The target is a class II aldolase family protein from Bacillota.

Target sequence: MYTQDQARDAVIAAIQAICQRGYALGTSGNVSVRTHEDAFVITPSSRPYPITTREDLCLVRLDGSGAQGPYPPSIEMSLHRRIYELRPDVMAVVHTHSPYAVTAASLEGIATIPPVDIEAVLYLGGSIAVAPFAPPGSAPLALNTGASLRDRAAVLLQNHGGVGVGRSIEDALSATDHLERLCQIYLTAVGRGRPRALPEEYLVEAMAQSRKQRGLY

Starting binder sequence: GFKFSSEMTEDELIDLMFEAHKQITKENGLYRAPKADFRKYMKMILKSTRAHLADDGLKFSDLSPDEFQKIADQAVADAIEILGISHAAEHGN

The two are predicted to dock like this:
Amino acid sequence: MYTQDQARDAVIAAIQAICQRGYALGTSGNVSVRTHEDAFVITPSSRPYPITTREDLCLVRLDGSGAQGPYPPSIEMSLHRRIYELRPDVMAVVHTHSPYAVTAASLEGIATIPPVDIEAVLYLGGSIAVAPFAPPGSAPLALNTGASLRDRAAVLLQNHGGVGVGRSIEDALSATDHLERLCQIYLTAVGRGRPRALPEEYLVEAMAQSRKQRGLY
Amino acid sequence: GFKFSSEMTEDELIDLMFEAHKQITKENGLYRAPKADFRKYMKMILKSTRAHLADDGLKFSDLSPDEFQKIADQAVADAIEILGISHAAEHGN
Repeated sequence: MYTQDQARDAVIAAIQAICQRGYALGTSGNVSVRTHEDAFVITPSSRPYPITTREDLCLVRLDGSGAQGPYPPSIEMSLHRRIYELRPDVMAVVHTHSPYAVTAASLEGIATIPPVDIEAVLYLGGSIAVAPFAPPGSAPLALNTGASLRDRAAVLLQNHGGVGVGRSIEDALSATDHLERLCQIYLTAVGRGRPRALPEEYLVEAMAQSRKQRGLY
Repeated sequence: GFKFSSEMTEDELIDLMFEAHKQITKENGLYRAPKADFRKYMKMILKSTRAHLADDGLKFSDLSPDEFQKIADQAVADAIEILGISHAAEHGN
């Protein structure tokens, strides 16, 4: 569990990381970290990440009783809260508009991205769902995201982007990196042929190992 | 839903899990694996689950009914996913 000060530092480091990786342009995306006091710290809406400070961040109560900070919280606050409600193991949530995630989320007829390689299974947990489209900032988007995430470390948002989650900000960033990597691999592979499935016996053990490493049994 | 118990024999448990597999795949339009395939991979999943519990010094009998139910539900979900991935790869879905 993070203290509020630790959560603020973690969010600041993460927004710098996603900007450096090219996953966010200016104000797109959002990051939150869960705290001890049944709350989470989240990025504000519409403030450019290069000038965002720890003091600009919002403290939001999980019970919905309020938000504190000099700026309104991210429009996706409800999406982050929903994930924390459904996944007690998750301490950090990273949402980005990275190009391969957006592309993979925007394919007609594709509701899931299979775990094309061994790292997708180990770091993300298996197949990654594409949550149905709903307007940004809307209650339906939060509900769709929560339902589609299940026990995975990531989920795609139709025509929108991706979400990575973890037991720490480092794990959520790793999930975000692995989500973008999986989407790139998948898009490249289907453009050239049909991806070979991982052996079923390997999937059995690797999915269980991933779940244990992510604190899900 | 289906109620799974750590007091069931493995065959009883897998048979009930297969009933859950049939219902879930029907309700969600998912690939329903033949019983023989389901049993084969469910045995592997349960073996892996026991090994991971043993790493923490635990057996199925050490779990509360709710803890066991969660693990069993996850095992059914894993089998549905794994068998679905393999089916889609073989048939170009």

All structures and outcomes here are computed rather than measured, so each statement about binding is a prediction drawn from a modeled interface.

## Round 1: position 81

E81, in the binder's third helix, hydrogen-bonds to target S127, forms a salt bridge with target R152 and rests against target M207. Could the replacement E81D boost binding?

Prediction: No, binding likely stays level, and the parent sequence is kept. Aspartate loses the M207 contact but preserves the hydrogen bonds and salt bridge, suggesting that the carboxylate matters more than its reach.

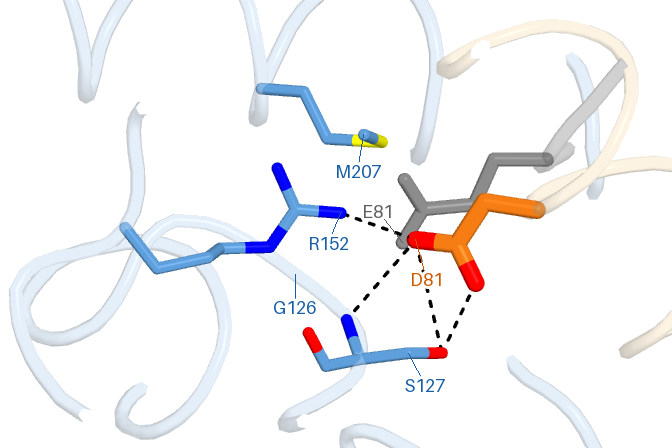
E81D near target G126, S127, R152 and M207, with the old side chain gray, the new one orange and target residues blue. These views use one predicted model apiece and draw its polar contacts as dashes; the text goes by what most predictions agree on, which may be fewer bonds.

## Round 2: positions 52, 55, 70 and 77

In the binder's second helix, H52 hydrogen-bonds to target E205 and lies against A208, Q209 and K212, while D55 pairs with that lysine. In the third, K70 has no steady partner and A77 grazes target R150. What happens if we go with H52E/D55E/K70E/A77E?

Prediction: Binding gets weaker, so the parent stays. The model cannot place this variant confidently. Glutamate at 52 might repel target E205, but no replacement is tested alone.

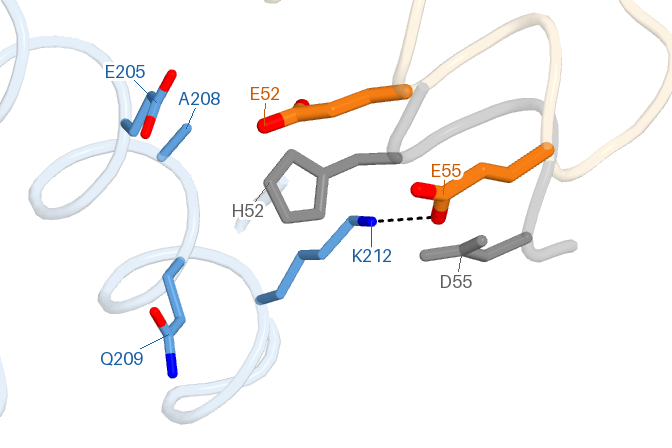
H52E and D55E near target E205, A208, Q209 and K212.

## Round 3: position 41

Y41, in the binder's second helix, packs against and hydrogen-bonds to target E200. Relative to the parent sequence, would Y41L be expected to raise or lower binding?

Prediction: Raise it, most likely by a large margin, and this becomes the parent sequence. Leucine only brushes target E200 and V204, and binder M44 loses its contact with V204. The contacts do not explain the gain; perhaps a smaller side chain lets the helices settle more comfortably.

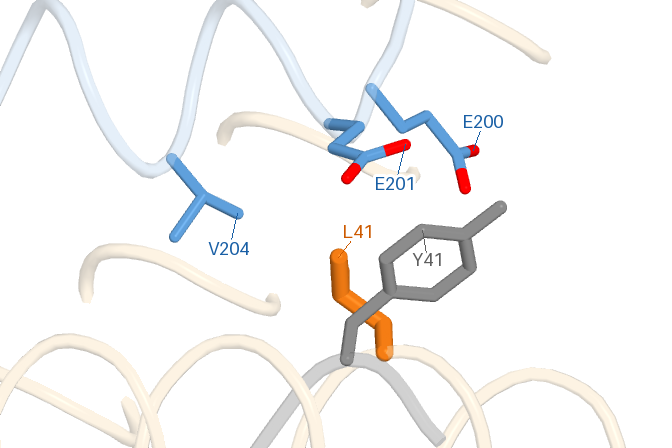
Y41L near target E200, E201 and V204.

## Round 4: positions 48, 55, 85 and 90

Binder S48, in the second helix, hydrogen-bonds to target E205, and I85, in the third, nestles against target P115, A197 and L203. Binder D55 and E90 only skim target K212 and R194, respectively. Could S48R/D55E/I85V/E90D give a tighter hold?

Prediction: No, a looser hold, and the parent is retained. R48 gains a salt bridge with target E205 and packs on V204, but V85 reaches only P115. E55 has no steady partner, and D90 remains marginal. Lost hydrophobic packing at 85 may outweigh the new charge pair.

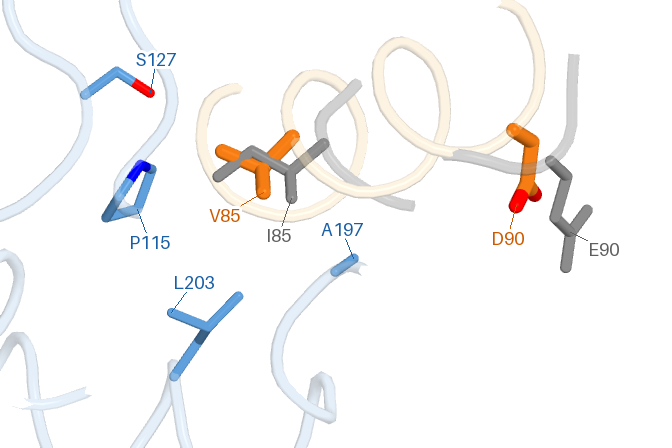
I85V and E90D near target P115, S127, A197 and L203.

## Round 5: position 91

H91, at the end of the binder's third helix, makes glancing contact with target R194. How does H91N change affinity?

Prediction: It probably leaves it unchanged, so the parent stands. Asparagine touches R194 just as lightly, suggesting that this position contributes little. Elsewhere, binder H52 regains a hydrogen bond to target E205, while binder S86 stops packing on target E200.

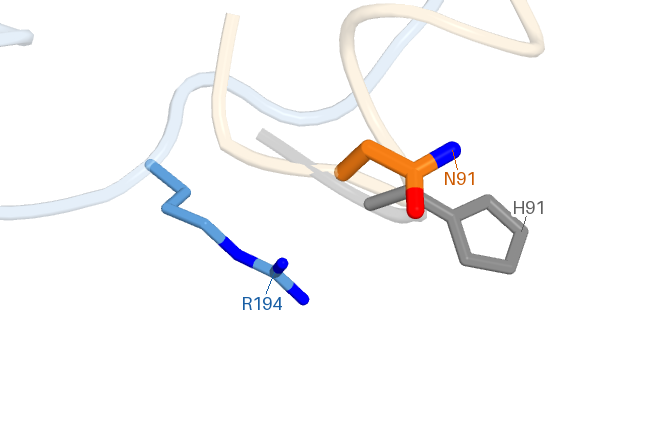
H91N near target R194.

## Round 6: positions 52, 81, 86 and 90

Binder H52 rests on target A208, and E81 engages target S127 and R152. Further along the third helix, S86 hydrogen-bonds to target E200 and E90 grazes target R194. If the binder carried H52L/E81R/S86N/E90P, would binding get stronger?

Prediction: No, it would weaken greatly, and the parent stays. No reliable binding arrangement emerges. Arginine at 81 would face the positive target R152, and proline could disrupt the helix end; either might contribute.

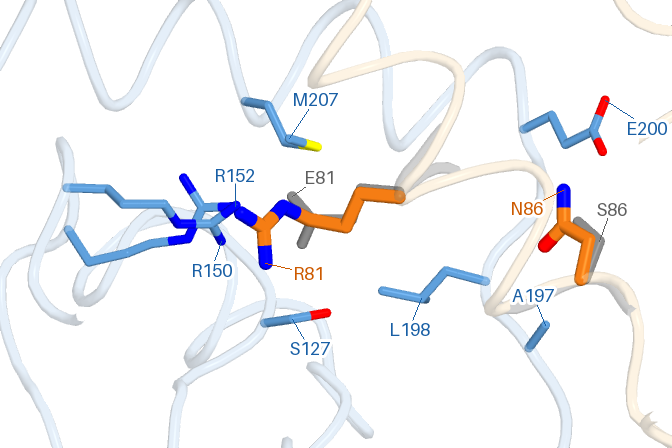
E81R and S86N, laid onto the parent's pose, near target S127, R150, R152, A197, L198, E200 and M207.

## Round 7: positions 48, 55, 91 and 92

Binder S48 hydrogen-bonds to target E205, and D55 brushes target K212. Binder H91 and G92, in the tail just beyond the helix, both skim target R194. Could S48A/D55E/H91M/G92F boost binding?

Prediction: No, it likely reduces binding, and the parent is kept. F92 packs on R194 and hydrogen-bonds to it through the backbone, but A48 cannot bond to E205, and E55 and M91 find no steady partners. Binder H52, I85 and S86 also lose packing. A gain at the tail apparently fails to offset losses along the helices.

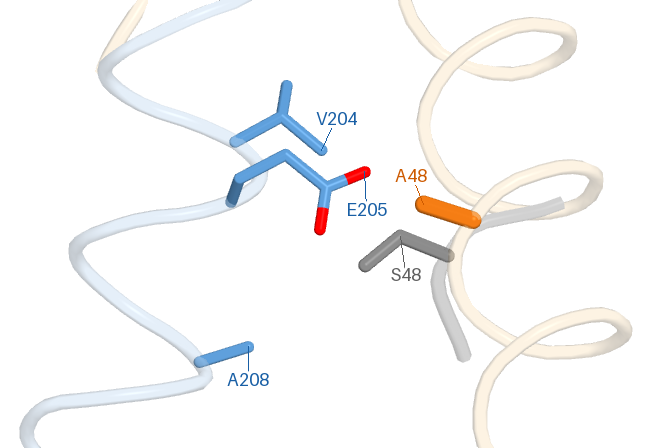
S48A near target V204, E205 and A208.

## Round 8: positions 3, 37, 67 and 74

Binder K3, in the opening loop, D37, in the second helix, and E67, in the third, have no steady target contacts. Binder Q74 lies against target R211. What happens if we go with K3V/D37R/E67Q/Q74I?

Prediction: Binding improves, and all four replacements enter the parent sequence. R37 forms a salt bridge with target E200, I74 keeps the packing on R211, and V3 and Q67 make no steady contact. Binder I85 slips off target A197, and S86 packs less on E200. Putting a positive charge in place of a negative one near E200 plausibly helps, though its share cannot be separated.

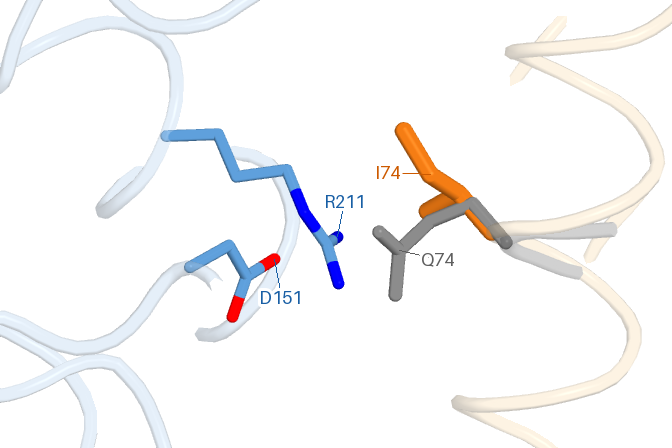
Q74I near target D151 and R211.

## Round 9: positions 74, 82, 88 and 89

Along the binder's third helix, I74 packs on target R211, and I82 sits among target E200, L203, V204 and M207. Binder A88 grazes target R194, and A89 rests on target A197. Would I74V/I82V/A88S/A89V be expected to raise or lower binding?

Prediction: Lower it, most likely, so the parent remains. V74 adds contact with target Y217 and V89 with target R196, while S88 has no steady partner. V82 no longer reaches V204 or M207, and underfilling this hydrophobic patch may be the main cost.

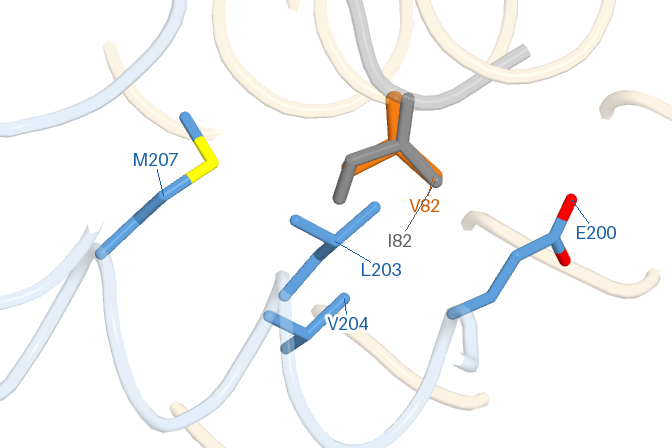
I82V near target E200, L203, V204 and M207.

## Round 10: position 82

Binder I82 spans target L203, V204 and M207 and also packs on E200. Could I82L, which keeps the size but moves the branch, give a tighter hold?

Prediction: No, a looser hold, and isoleucine stays. Leucine keeps the hydrophobic partners but leaves E200. Binder L41 now packs on E200, yet S86 loses its hydrogen bond there, and binder I85 and A89 lose target L203 and A197, respectively. Isoleucine's shape seems to help seat the rest of the helix.

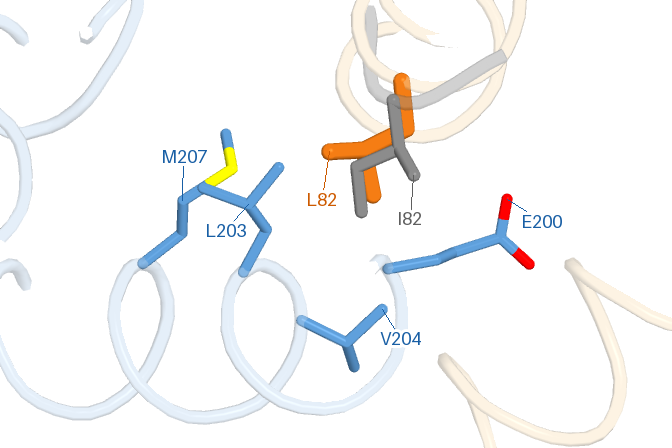
I82L near target E200, L203, V204 and M207.

## Round 11: positions 41, 78, 82 and 91

Binder D78, in the third helix, forms a salt bridge with target R211 and lies against M207, while I82 covers the patch around target L203. Binder L41 brushes target E200 and V204, and H91 skims target R194. How does L41F/D78Y/I82F/H91Y change affinity?

Prediction: It probably lowers it sharply, and the parent is retained. The model finds no dependable placement. Aromatic rings may crowd the interface, and tyrosine at 78 cannot form the salt bridge.

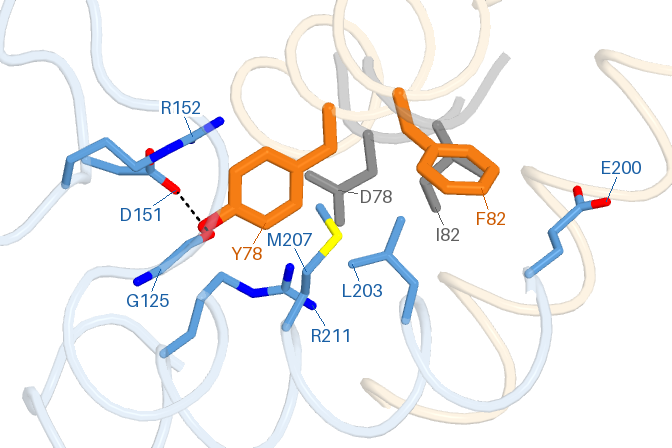
I82F and D78Y near target G125, D151, R152, E200, L203, M207 and R211.

## Round 12: positions 45, 81, 89 and 90

Binder I45, in the second helix, packs on target V204. In the third, E81 bonds to target S127 and R152, A89 rests on target A197, and E90 grazes target R194. If the binder carried I45L/E81R/A89L/E90V, would binding get stronger?

Prediction: No, it would become far weaker, so the parent stands. L45 keeps V204, L89 adds target P114 and P195, and V90 has no steady contact. R81 pairs with target D151 but loses the S127 hydrogen bonds and sits close to target R150, R152 and R211. Repulsion from these arginines is a likely contributor.

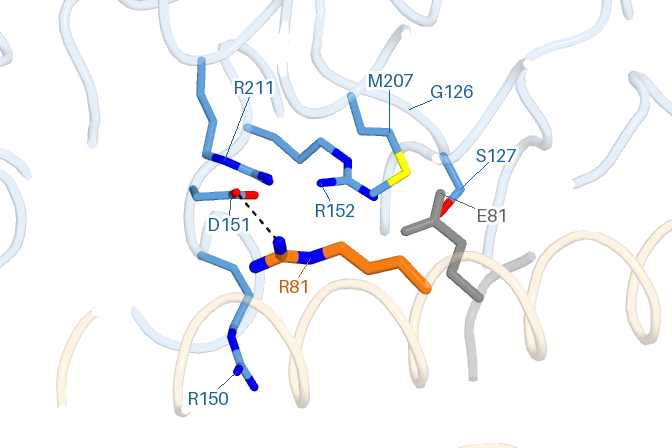
E81R near target G126, S127, R150, D151, R152, M207 and R211.

## Round 13: positions 37, 53, 77 and 78

Binder R37 and D78 form salt bridges with target E200 and R211, respectively. Binder L53, in the second helix, brushes target Y217, and A77 skims target R150. Could R37I/L53I/A77Q/D78P boost binding?

Prediction: No, it likely reduces binding a great deal, and the parent stays. The variant cannot be positioned with confidence. Neither salt bridge can survive these replacements, and proline may distort the third helix.

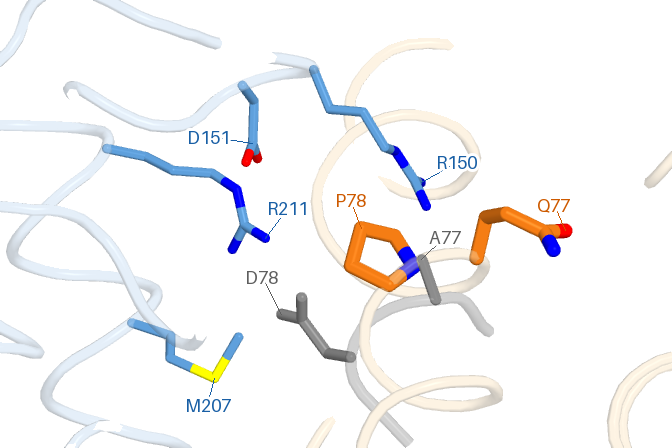
D78P and A77Q, laid onto the parent's pose, near target R150, D151, M207 and R211.

## Round 14: position 81

In the current parent sequence, binder E81 still hydrogen-bonds to target S127 and pairs with R152. What happens to binding if we go with E81D in this background?

Prediction: Nothing really; it is roughly unchanged, and glutamate is kept. Aspartate preserves those bonds and this time also touches target M207. As in round 1, either acidic side chain appears to serve.

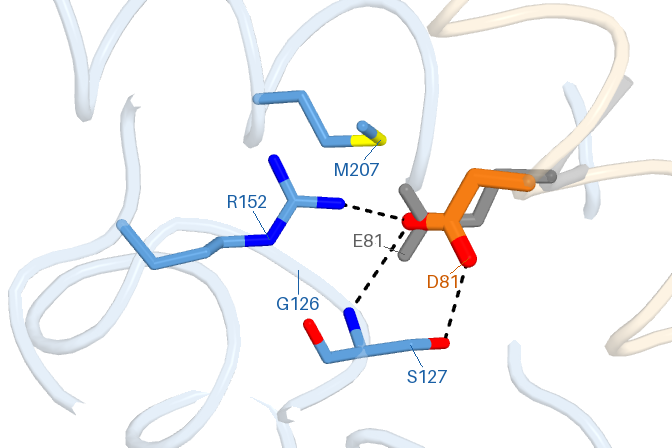
E81D near target G126, S127, R152 and M207.

## Round 15: positions 48, 70, 86 and 90

Binder S48 and S86 hydrogen-bond to target E205 and E200, respectively. Binder K70 and E90 lightly touch target Y217 and R194. Would S48A/K70R/S86P/E90Q be expected to raise or lower binding?

Prediction: Lower it, most likely by a wide margin, so the parent remains. Both serine hydrogen bonds vanish, and R70, P86 and Q90 have no steady contacts. Binder A89 also leaves target A197, possibly because proline disturbs the helix.

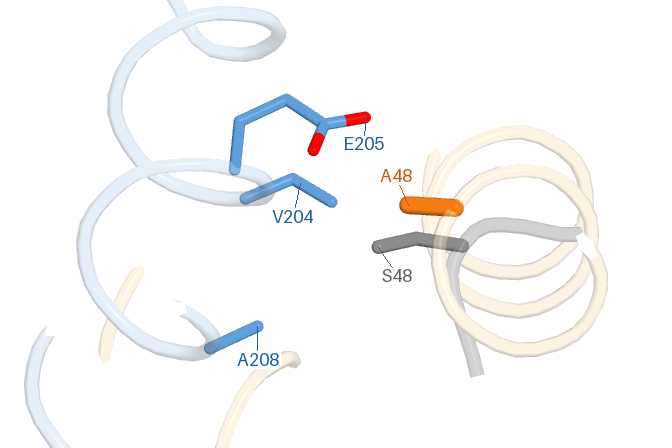
S48A near target V204, E205 and A208.

## What the target favors

The best design carries Y41L from round 3 and K3V/D37R/E67Q/Q74I from round 8. It is predicted to bind far better than the starting binder, with a confidently modeled interface.

Final binder sequence: GFVFSSEMTEDELIDLMFEAHKQITKENGLYRAPKARFRKLMKMILKSTRAHLADDGLKFSDLSPDQFQKIADIAVADAIEILGISHAAEHGN

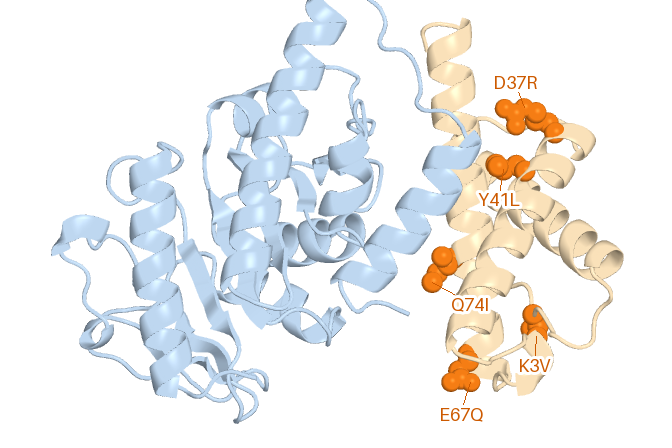
The final complex, with the target pale blue, the binder pale orange and the side chains that differ from the start as orange spheres.

The predictions favor a hydrophobic center on target L203, V204 and M207, covered by binder M44, I45, I82 and I85, with I74 and A89 packing on either side. Single replacements give the clearest preferences: isoleucine over leucine at 82, leucine over tyrosine at 41, and either glutamate or aspartate at 81, facing target S127 and R152.

Around that center, the predictions favor complementary polar groups: binder R37 and S86 for target E200, S48 for target E205, and D78 for target R211. These preferences rest on grouped replacements and are less certain. The same caution applies to what the predictions suggest avoiding: arginine at 81, valine at 82 or 85, aromatic bulk at 78 and 82, and proline in the third helix.